# A nanobody against a bacterial acyl carrier protein

The chosen site on this bacterial acyl carrier protein mixes greasy helical side chains with charged groups and exposed loop backbone. A binder has to cover the nonpolar surface without stranding polar atoms that would otherwise be in water. Every structure and outcome described here was computed, and none was measured in a laboratory.

Target sequence: MIDPLEIETKLLDFLKREVFASAVVVTPETDLIASGFDSMSLVRVLLFIEQSYGFWIPEGEITVDALQNVRSLAATAARILNAR

Starting nanobody: EVQLVESGGGLVQPGGSLRLSCAASGRTFDDLDIGWFRQAPGKGRELVASINKDGDKIYYPDSVEGRFTISRDNAKRMVYLQMNSLRAEDTAVYYCAAWQFDRGQPLSQYWGQGTQVTVSS

Predicted starting complex, target first:
Amino acid sequence: MIDPLEIETKLLDFLKREVFASAVVVTPETDLIASGFDSMSLVRVLLFIEQSYGFWIPEGEITVDALQNVRSLAATAARILNAR
Amino acid sequence: EVQLVESGGGLVQPGGSLRLSCAASGRTFDDLDIGWFRQAPGKGRELVASINKDGDKIYYPDSVEGRFTISRDNAKRMVYLQMNSLRAEDTAVYYCAAWQFDRGQPLSQYWGQGTQVTVSS
């Protein structure tokens, strides 16, 4: 069972280090697409989740709502992990 | 609707080179971001190169940077991975994959069948 806050924290750290420029402030509520998050960034996050938690988020779960911010993405990932 | 077919894998000695090709069929190749992934036995998938639809954003992880080069030819619907200075740890099945967002729809992902690359003396 995975706490969504744990996933949220790891995603924020990954995005700050690997995806966004160091000057960009990223919070759990930051609008990802408006901040420059694109499909390449998404694939890198999906791989990070697979490496960290051992699953690939199903294609149908990657919606505009899930991608709104880190909080929503982490909640989506936690829900899928905990339902297994 | 998009199909991806990889080719160019094989057996090569350490220090050698291979060029992988990914042929795409179907519509809308120009709208796809494309990447090469690899998976060694008993290990997770690893992204080794990606290129956006416009060709102006390219990514490599540290493990292959300086040795691998991705390119695309939209007129021919081809993506290539030039692999130089190959090492035993590069041994894996290499997959071509493509993805895009449709407005208001989930992410579309397409995967090829894979091509084996073996680096062995």

Residues are numbered sequentially along each chain, not by an antibody scheme. Each step made replacements in the reference, the best binder up to that point.

In the starting model, the binder's CDR3 lay across target Leu42, Val43 and Leu67 and ran beside the loop holding target Ile62. CDR1 and CDR2 met target Asp38, Ser39, Met40 and Arg44. From the framework, Phe37 covered target Val43 and Leu47, and Arg45 formed a salt bridge with target Glu50.

## The contacts of the three CDRs

Step 1 was D33R/N52Y/Y59F/F101W. Binder Asp33 had hydrogen-bonded to target Ser39, Asn52 had grazed target Met40, Tyr59 had rested on target Arg44, and Phe101 had covered target Ser39, Leu42 and Leu67. In the prediction, the set appeared to compromise binding severely. The variant could not be placed reliably. A charge reversal and added bulk were both plausible causes, but they could not be separated.

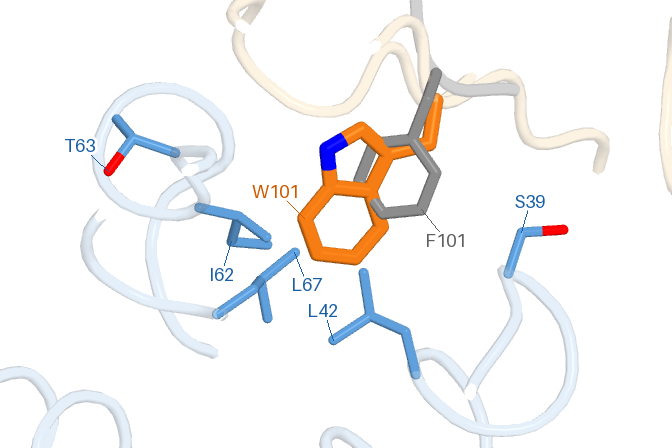
F101W laid onto the earlier design's pose near target Ser39, Leu42 and Leu67, with the old side chain gray, the new one orange and target residues blue. These views use one predicted model apiece and draw its polar contacts as dashes; only those that persist from model to model count as bonds in the text.

Step 2, D33E/N52V/Y59I/L107N, revisited three of those positions and added binder Leu107, which lay against target Leu42 and Ile62 and shared a backbone hydrogen bond with the latter. Built from the reference, this variant was the weaker predicted binder. Its position on the target was uncertain, leaving no contacts to explain the loss.

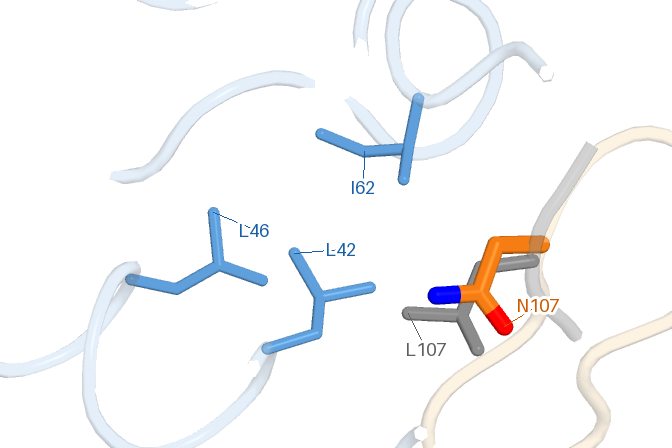
L107N beside target Leu42, Leu46 and Ile62.

Step 3 made D33S alone, changing the binder's hydrogen-bond partner for target Ser39. Set against the reference, its predicted binding was inferior, and no dependable pose emerged. Serine is shorter than aspartate and uncharged, so the contact probably depended on a well-placed carboxylate. Losing Asp33 may also have contributed to the previous two results.

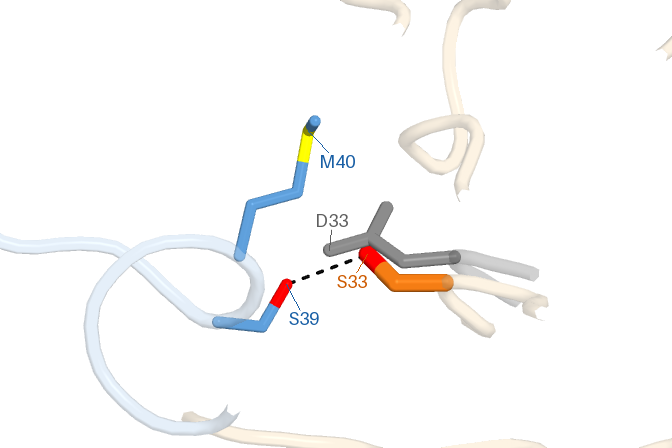
D33S beside target Ser39 and Met40.

Step 4 was K57H/Y59F/W99H/L107Y. Besides binder Tyr59 and Leu107, it replaced Lys57, which had a salt bridge to target Asp38 and touched Met40, and Trp99, which covered target Met40 and Val43. The combination seemed inconsequential for predicted binding. His57 lost contact, Phe59 only brushed target Arg44, and CDR3 lost its packing against target Glu59 and Gly60. However, His99 hydrogen-bonded to target Ser39, and Tyr107 reached target Leu46, though without the backbone bond to Ile62. Gains and losses may have cancelled, and the reference was kept.

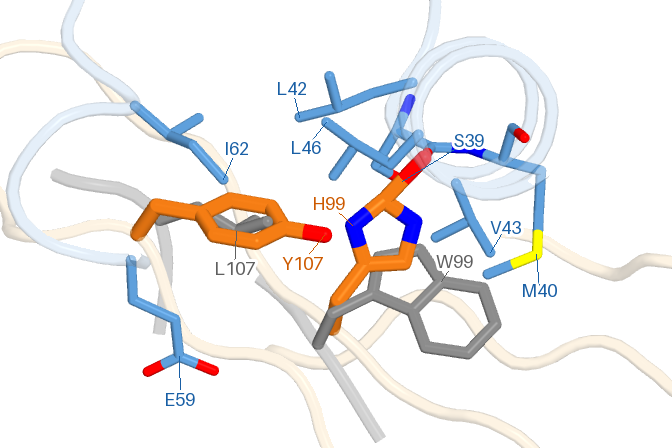
L107Y and W99H among target Ser39, Met40, Leu42, Val43, Leu46 and Ile62.

## CDR3 beside the Ile62 loop, and CDR2 beside Met40 and Arg44

Step 5, S108P, replaced a binder serine that only skimmed target Glu59. The computation suggested that it compromised binding, and it gave no trustworthy pose. Proline restricts the backbone and removes an amide hydrogen, which may have distorted the segment next to the binder's backbone bond with target Ile62.

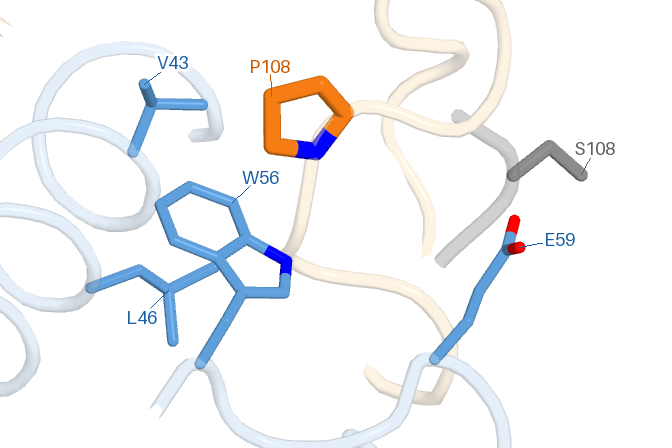
S108P laid onto the earlier design's pose near target Val43, Leu46, Trp56 and Glu59.

Step 6, L107E, put an acid in place of the binder leucine that contacted target Leu42 and Ile62. The variant was predicted to be neither stronger nor weaker than the reference, and was not adopted. Glu107 still leaned on target Leu42, perhaps through its methylenes, but lost both the packing and the backbone bond with Ile62. The contacts did not explain this tolerance, though it suggested that leucine had contributed only modestly.

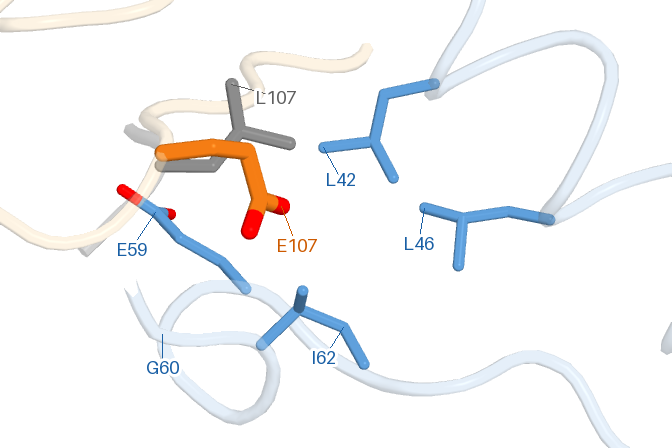
L107E near target Leu42, Leu46, Glu59 and Ile62.

Step 7, Y59P, removed the binder ring that rested on target Arg44. Compared with the reference, modelled binding was inferior, with no well-defined complex. Proline offers no aromatic face to an arginine and fits poorly in a β-strand, so either lost packing or a disturbed fold could have been responsible.

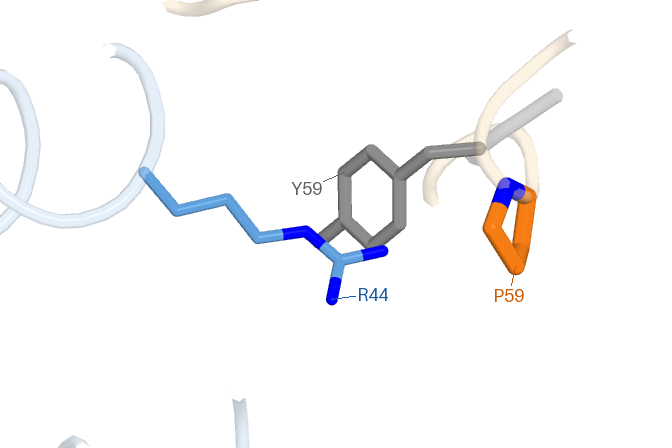
Y59P beside target Arg44.

Step 8, D33R/K57L, replaced the binder's polar partners for target Ser39 and Asp38. The pair seemed strongly unfavorable to predicted binding, and the nanobody found no reliable placement. Step 4 had tolerated losing the Lys57 salt bridge, whereas step 3 had suffered from losing Asp33 alone. That made D33R the likelier cause, without clearing K57L.

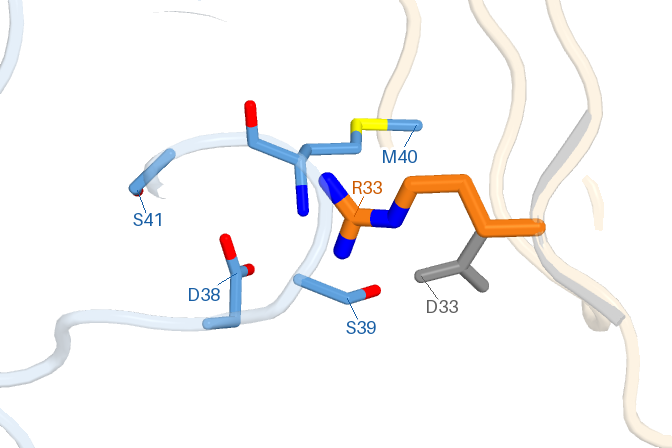
D33R laid onto the earlier design's pose near target Asp38, Ser39, Met40 and Ser41.

Step 9, S50N/N52S, exchanged two small polar binder residues at the fringe of target Met40. In the model, the exchange appeared neutral. Asn50 sat more closely against the methionine, Ser52 remained marginal, and binder Pro106 left target Gly60. Neither new side chain offered much nonpolar surface, which may explain the small effect. The reference stood.

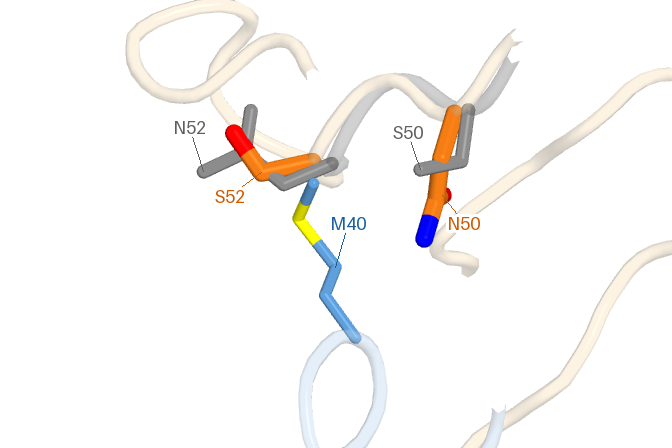
S50N and N52S around target Met40.

Step 10 was I51F/Y59I/P106R/L107R. Binder Ile51 had grazed target Met40 and Pro106 had touched target Gly60, while Tyr59 and Leu107 held their original contacts. The resulting variant was expected to bind more weakly than the reference, and its pose was unresolved. Adjacent arginines would be costly to bury near the target's leucines, but the CDR2 changes could equally have been responsible.

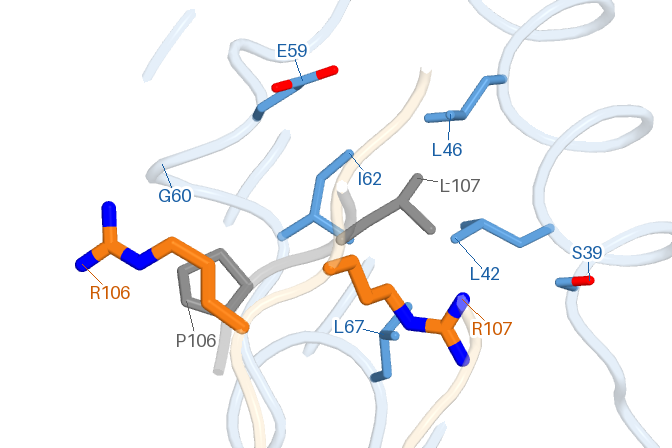
L107R and P106R near target Leu42, Leu46, Glu59, Gly60 and Ile62.

Step 11, D33A/I51V/K57L/L107I, altered the binder's contacts with target Ser39, Met40, Asp38 and the Leu42/Ile62 pair. Against the reference, its computed binding was inferior. No credible pose was obtained. The loss of Asp33 offered a sufficient explanation, so the step said little about isoleucine at position 107.

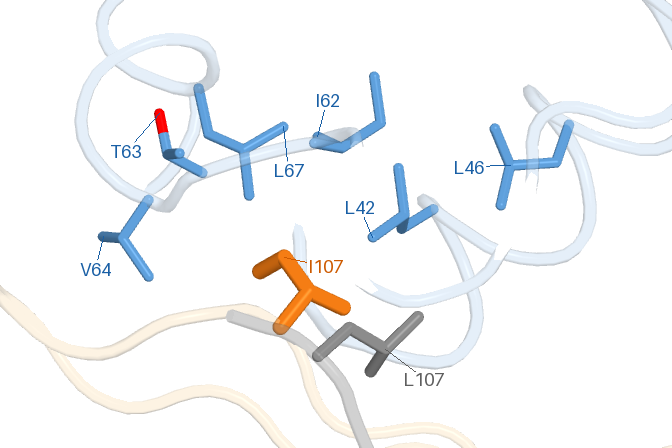
L107I near target Leu42, Leu46, Ile62 and Leu67.

## The Leu42–Leu46 surface and Trp56

Step 12, Q100G/L107F, replaced binder Gln100, which had no persistent contact, and Leu107, which lay on target Leu42 and Ile62. The pair seemed highly favorable to predicted binding and became the reference. Phe107 spread across target Leu42, Val43, Leu46 and Ile62, while Gly100 just reached target Ser39. Binder Trp111 gained packing with target Trp56, Arg45 gained a hydrogen bond involving target Gln51, and Pro106 left target Gly60. The ring probably covered the nonpolar patch more fully, and glycine may have let the loop settle. Neither was tested alone.

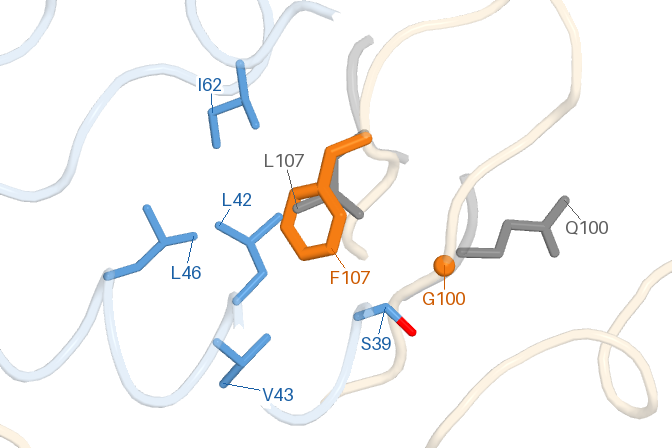
L107F and Q100G with target Ser39, Leu42, Val43, Leu46 and Ile62.

Step 13, Q109M, replaced a binder glutamine that by then lay against target Trp56 and hydrogen-bonded to it. The prediction indicated a boost in binding, and Met109 was carried forward. It contacted target Val43 as well as Trp56, and its backbone hydrogen-bonded to target Glu59. The Gln51 bond disappeared, as did the packing of binder Phe101 with target Ser39 and of Phe107 with target Val43. A flexible nonpolar chain apparently suited this spot better than an amide.

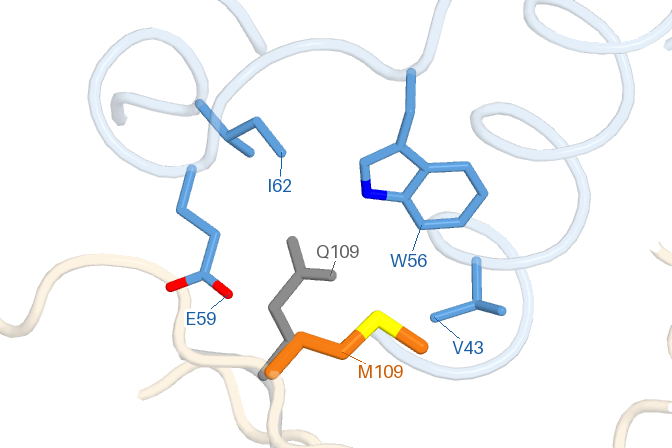
Q109M among target Val43, Trp56, Glu59 and Ile62.

Step 14 was S50A/I51V/I58F/F107R. Binder Ser50 had rested against target Met40, Ile51 and Ile58 had grazed it, and Phe107 had covered target Leu42, Leu46 and Ile62. Derived from the reference, this variant was by far the weaker predicted binder. The CDR2 contacts hardly changed, but Arg107 made no lasting contact and Met109 lost its bond to target Glu59. Extra packing by binder Phe101 and Pro106 did not compensate. Uncovering the nonpolar patch was the likeliest cause.

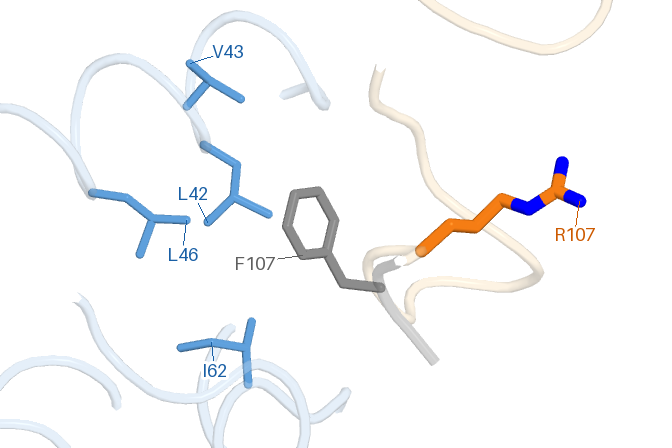
F107R near target Leu42, Val43, Leu46 and Ile62.

## The tip of CDR3, Thr63 and Val64

Step 15, Q105G, removed a binder side chain that had no regular contact with the target. Its modelled binding was indistinguishable from that of the reference, which was retained. Gly105 also stayed clear of the target, so added flexibility alone apparently achieved little.

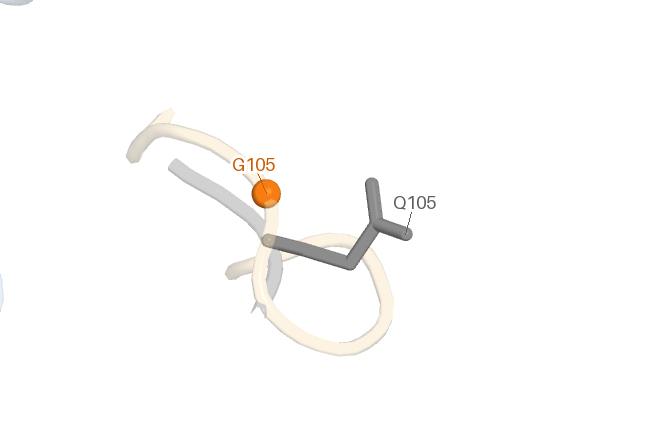
Q105G, with no target residue close enough to be drawn.

Step 16 was D54N/Q105G/P106T/S108V. Of these binder residues, only Ser108 had touched the target, lightly, at Glu59. The set seemed favorable to predicted binding and became the reference. Gly105 now formed a backbone-to-backbone hydrogen bond with target Val64, and Thr106 met target Gly60. Asn54 stayed out of contact and Val108 remained peripheral. Binder Met109 traded its bond to target Glu59 for packing, and Lys57 took over from Ser50 against target Met40. Since Q105G alone had been neutral, removing the neighboring proline may have freed the loop to approach the target.

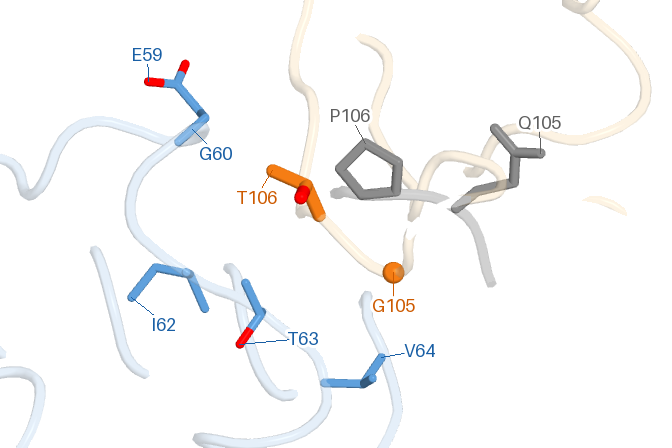
P106T and Q105G along target Glu59, Gly60, Ile62, Thr63 and Val64.

Step 17 was D31N/W99F/G104R/T106N. Binder Asp31 and Gly104 had no stable contacts, Trp99 lay on target Ser39 and Val43 and bonded to the Ser39 backbone, and Thr106 touched target Gly60. Together, the replacements appeared to boost modelled binding, and all were kept. Phe99 gave up the hydrogen bond but added target Met40. Asn106 lay against target Thr63 and bonded to the Val64 backbone, while Gly105 lost its own bond there. Binder Phe101 extended to target Ile33 and Asp38, Arg104 skimmed target Val64, and Asn31 made no contact. The smaller ring and the new amide may both have improved the fit.

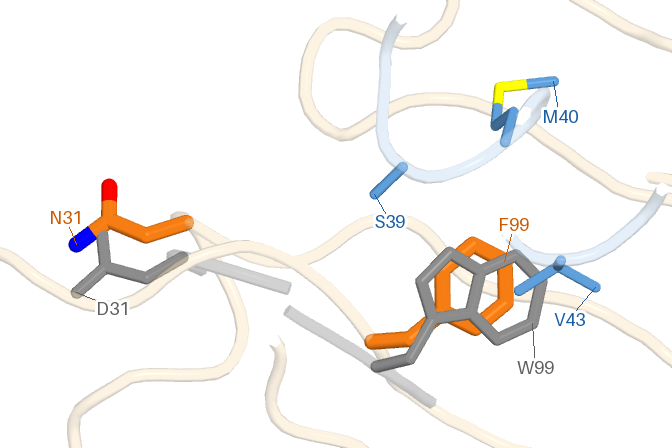
W99F and D31N, with target Ser39, Met40 and Val43.

Step 18 was Y59D/G100S/G105A/N106L. Binder Tyr59 had rested on target Arg44, Gly100 had grazed target Ser39, Gly105 had skimmed target Thr63, Val64 and Leu67, and Asn106 had bonded to the target's Val64 backbone. Toward the target, this variant was predicted to be much weaker than the reference. Asp59 formed a salt bridge with target Arg44, Ala105 touched target Val64, and Ser100 stayed marginal. Leu106 lost contact, however, and binder Phe107 lost its backbone bond to target Ile62. The Leu47 residues of the two chains also parted. The lost hydrogen bonds and two fewer glycines may have unseated CDR3 despite the new ion pair.

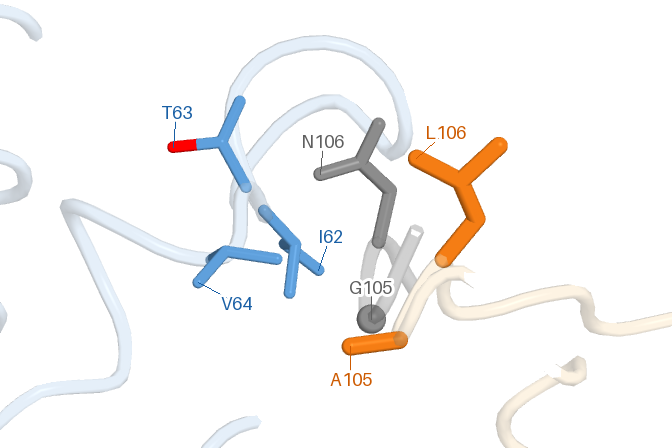
G105A and N106L beside target Ile62, Thr63 and Val64.

## What the site asks of a binder

The best design came from step 17. It had a confidently modelled interface and was predicted to bind far better than the start, carrying D31N/D54N/W99F/Q100G/G104R/Q105G/P106N/L107F/S108V/Q109M.

Final nanobody: EVQLVESGGGLVQPGGSLRLSCAASGRTFDNLDIGWFRQAPGKGRELVASINKNGDKIYYPDSVEGRFTISRDNAKRMVYLQMNSLRAEDTAVYYCAAFGFDRRGNFVMYWGQGTQVTVSS

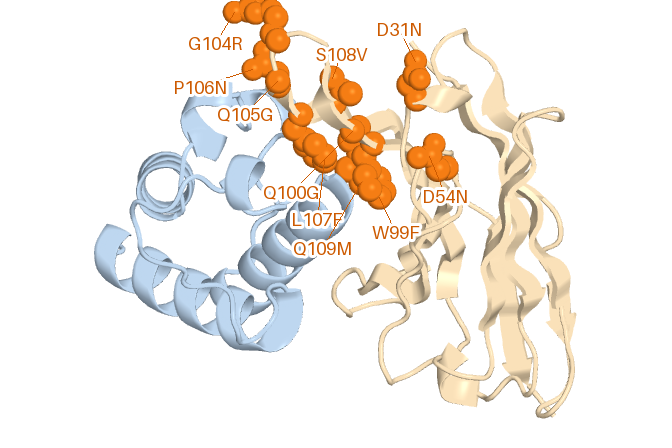
The whole final complex, with the target pale blue, the binder pale orange and the side chains that differ from the start as orange spheres.

The predictions favored broad nonpolar coverage by CDR3. Binder Phe107 covered target Leu42, Val43, Leu46 and Ile62, Phe99 covered target Met40 and Val43, and Phe101 reached target Ile33, Leu42 and Leu67. At binder position 109, beside target Trp56, methionine was preferred to glutamine. The framework contacts of Phe37, Arg45, Leu47 and Trp111 supported the interface but were never varied.

The favored polar contacts were binder Asp33 with target Ser39, the backbone pairing of Phe107 with target Ile62, and the bond from Asn106 to the target's Val64 backbone. Glycines at binder positions 100 and 105 accompanied the gains, although the evidence for them, as for Phe99 and Asn106, came from combined replacements. Binder Lys57 and Tyr59 were retained but could be changed in at least one combination.

The predictions argued against replacing binder Asp33, placing proline at 59 or 108, or putting arginine at 107. They also cautioned against accepting a new salt bridge at the rim if CDR3 loses its hydrogen bonds to the target's loop backbone.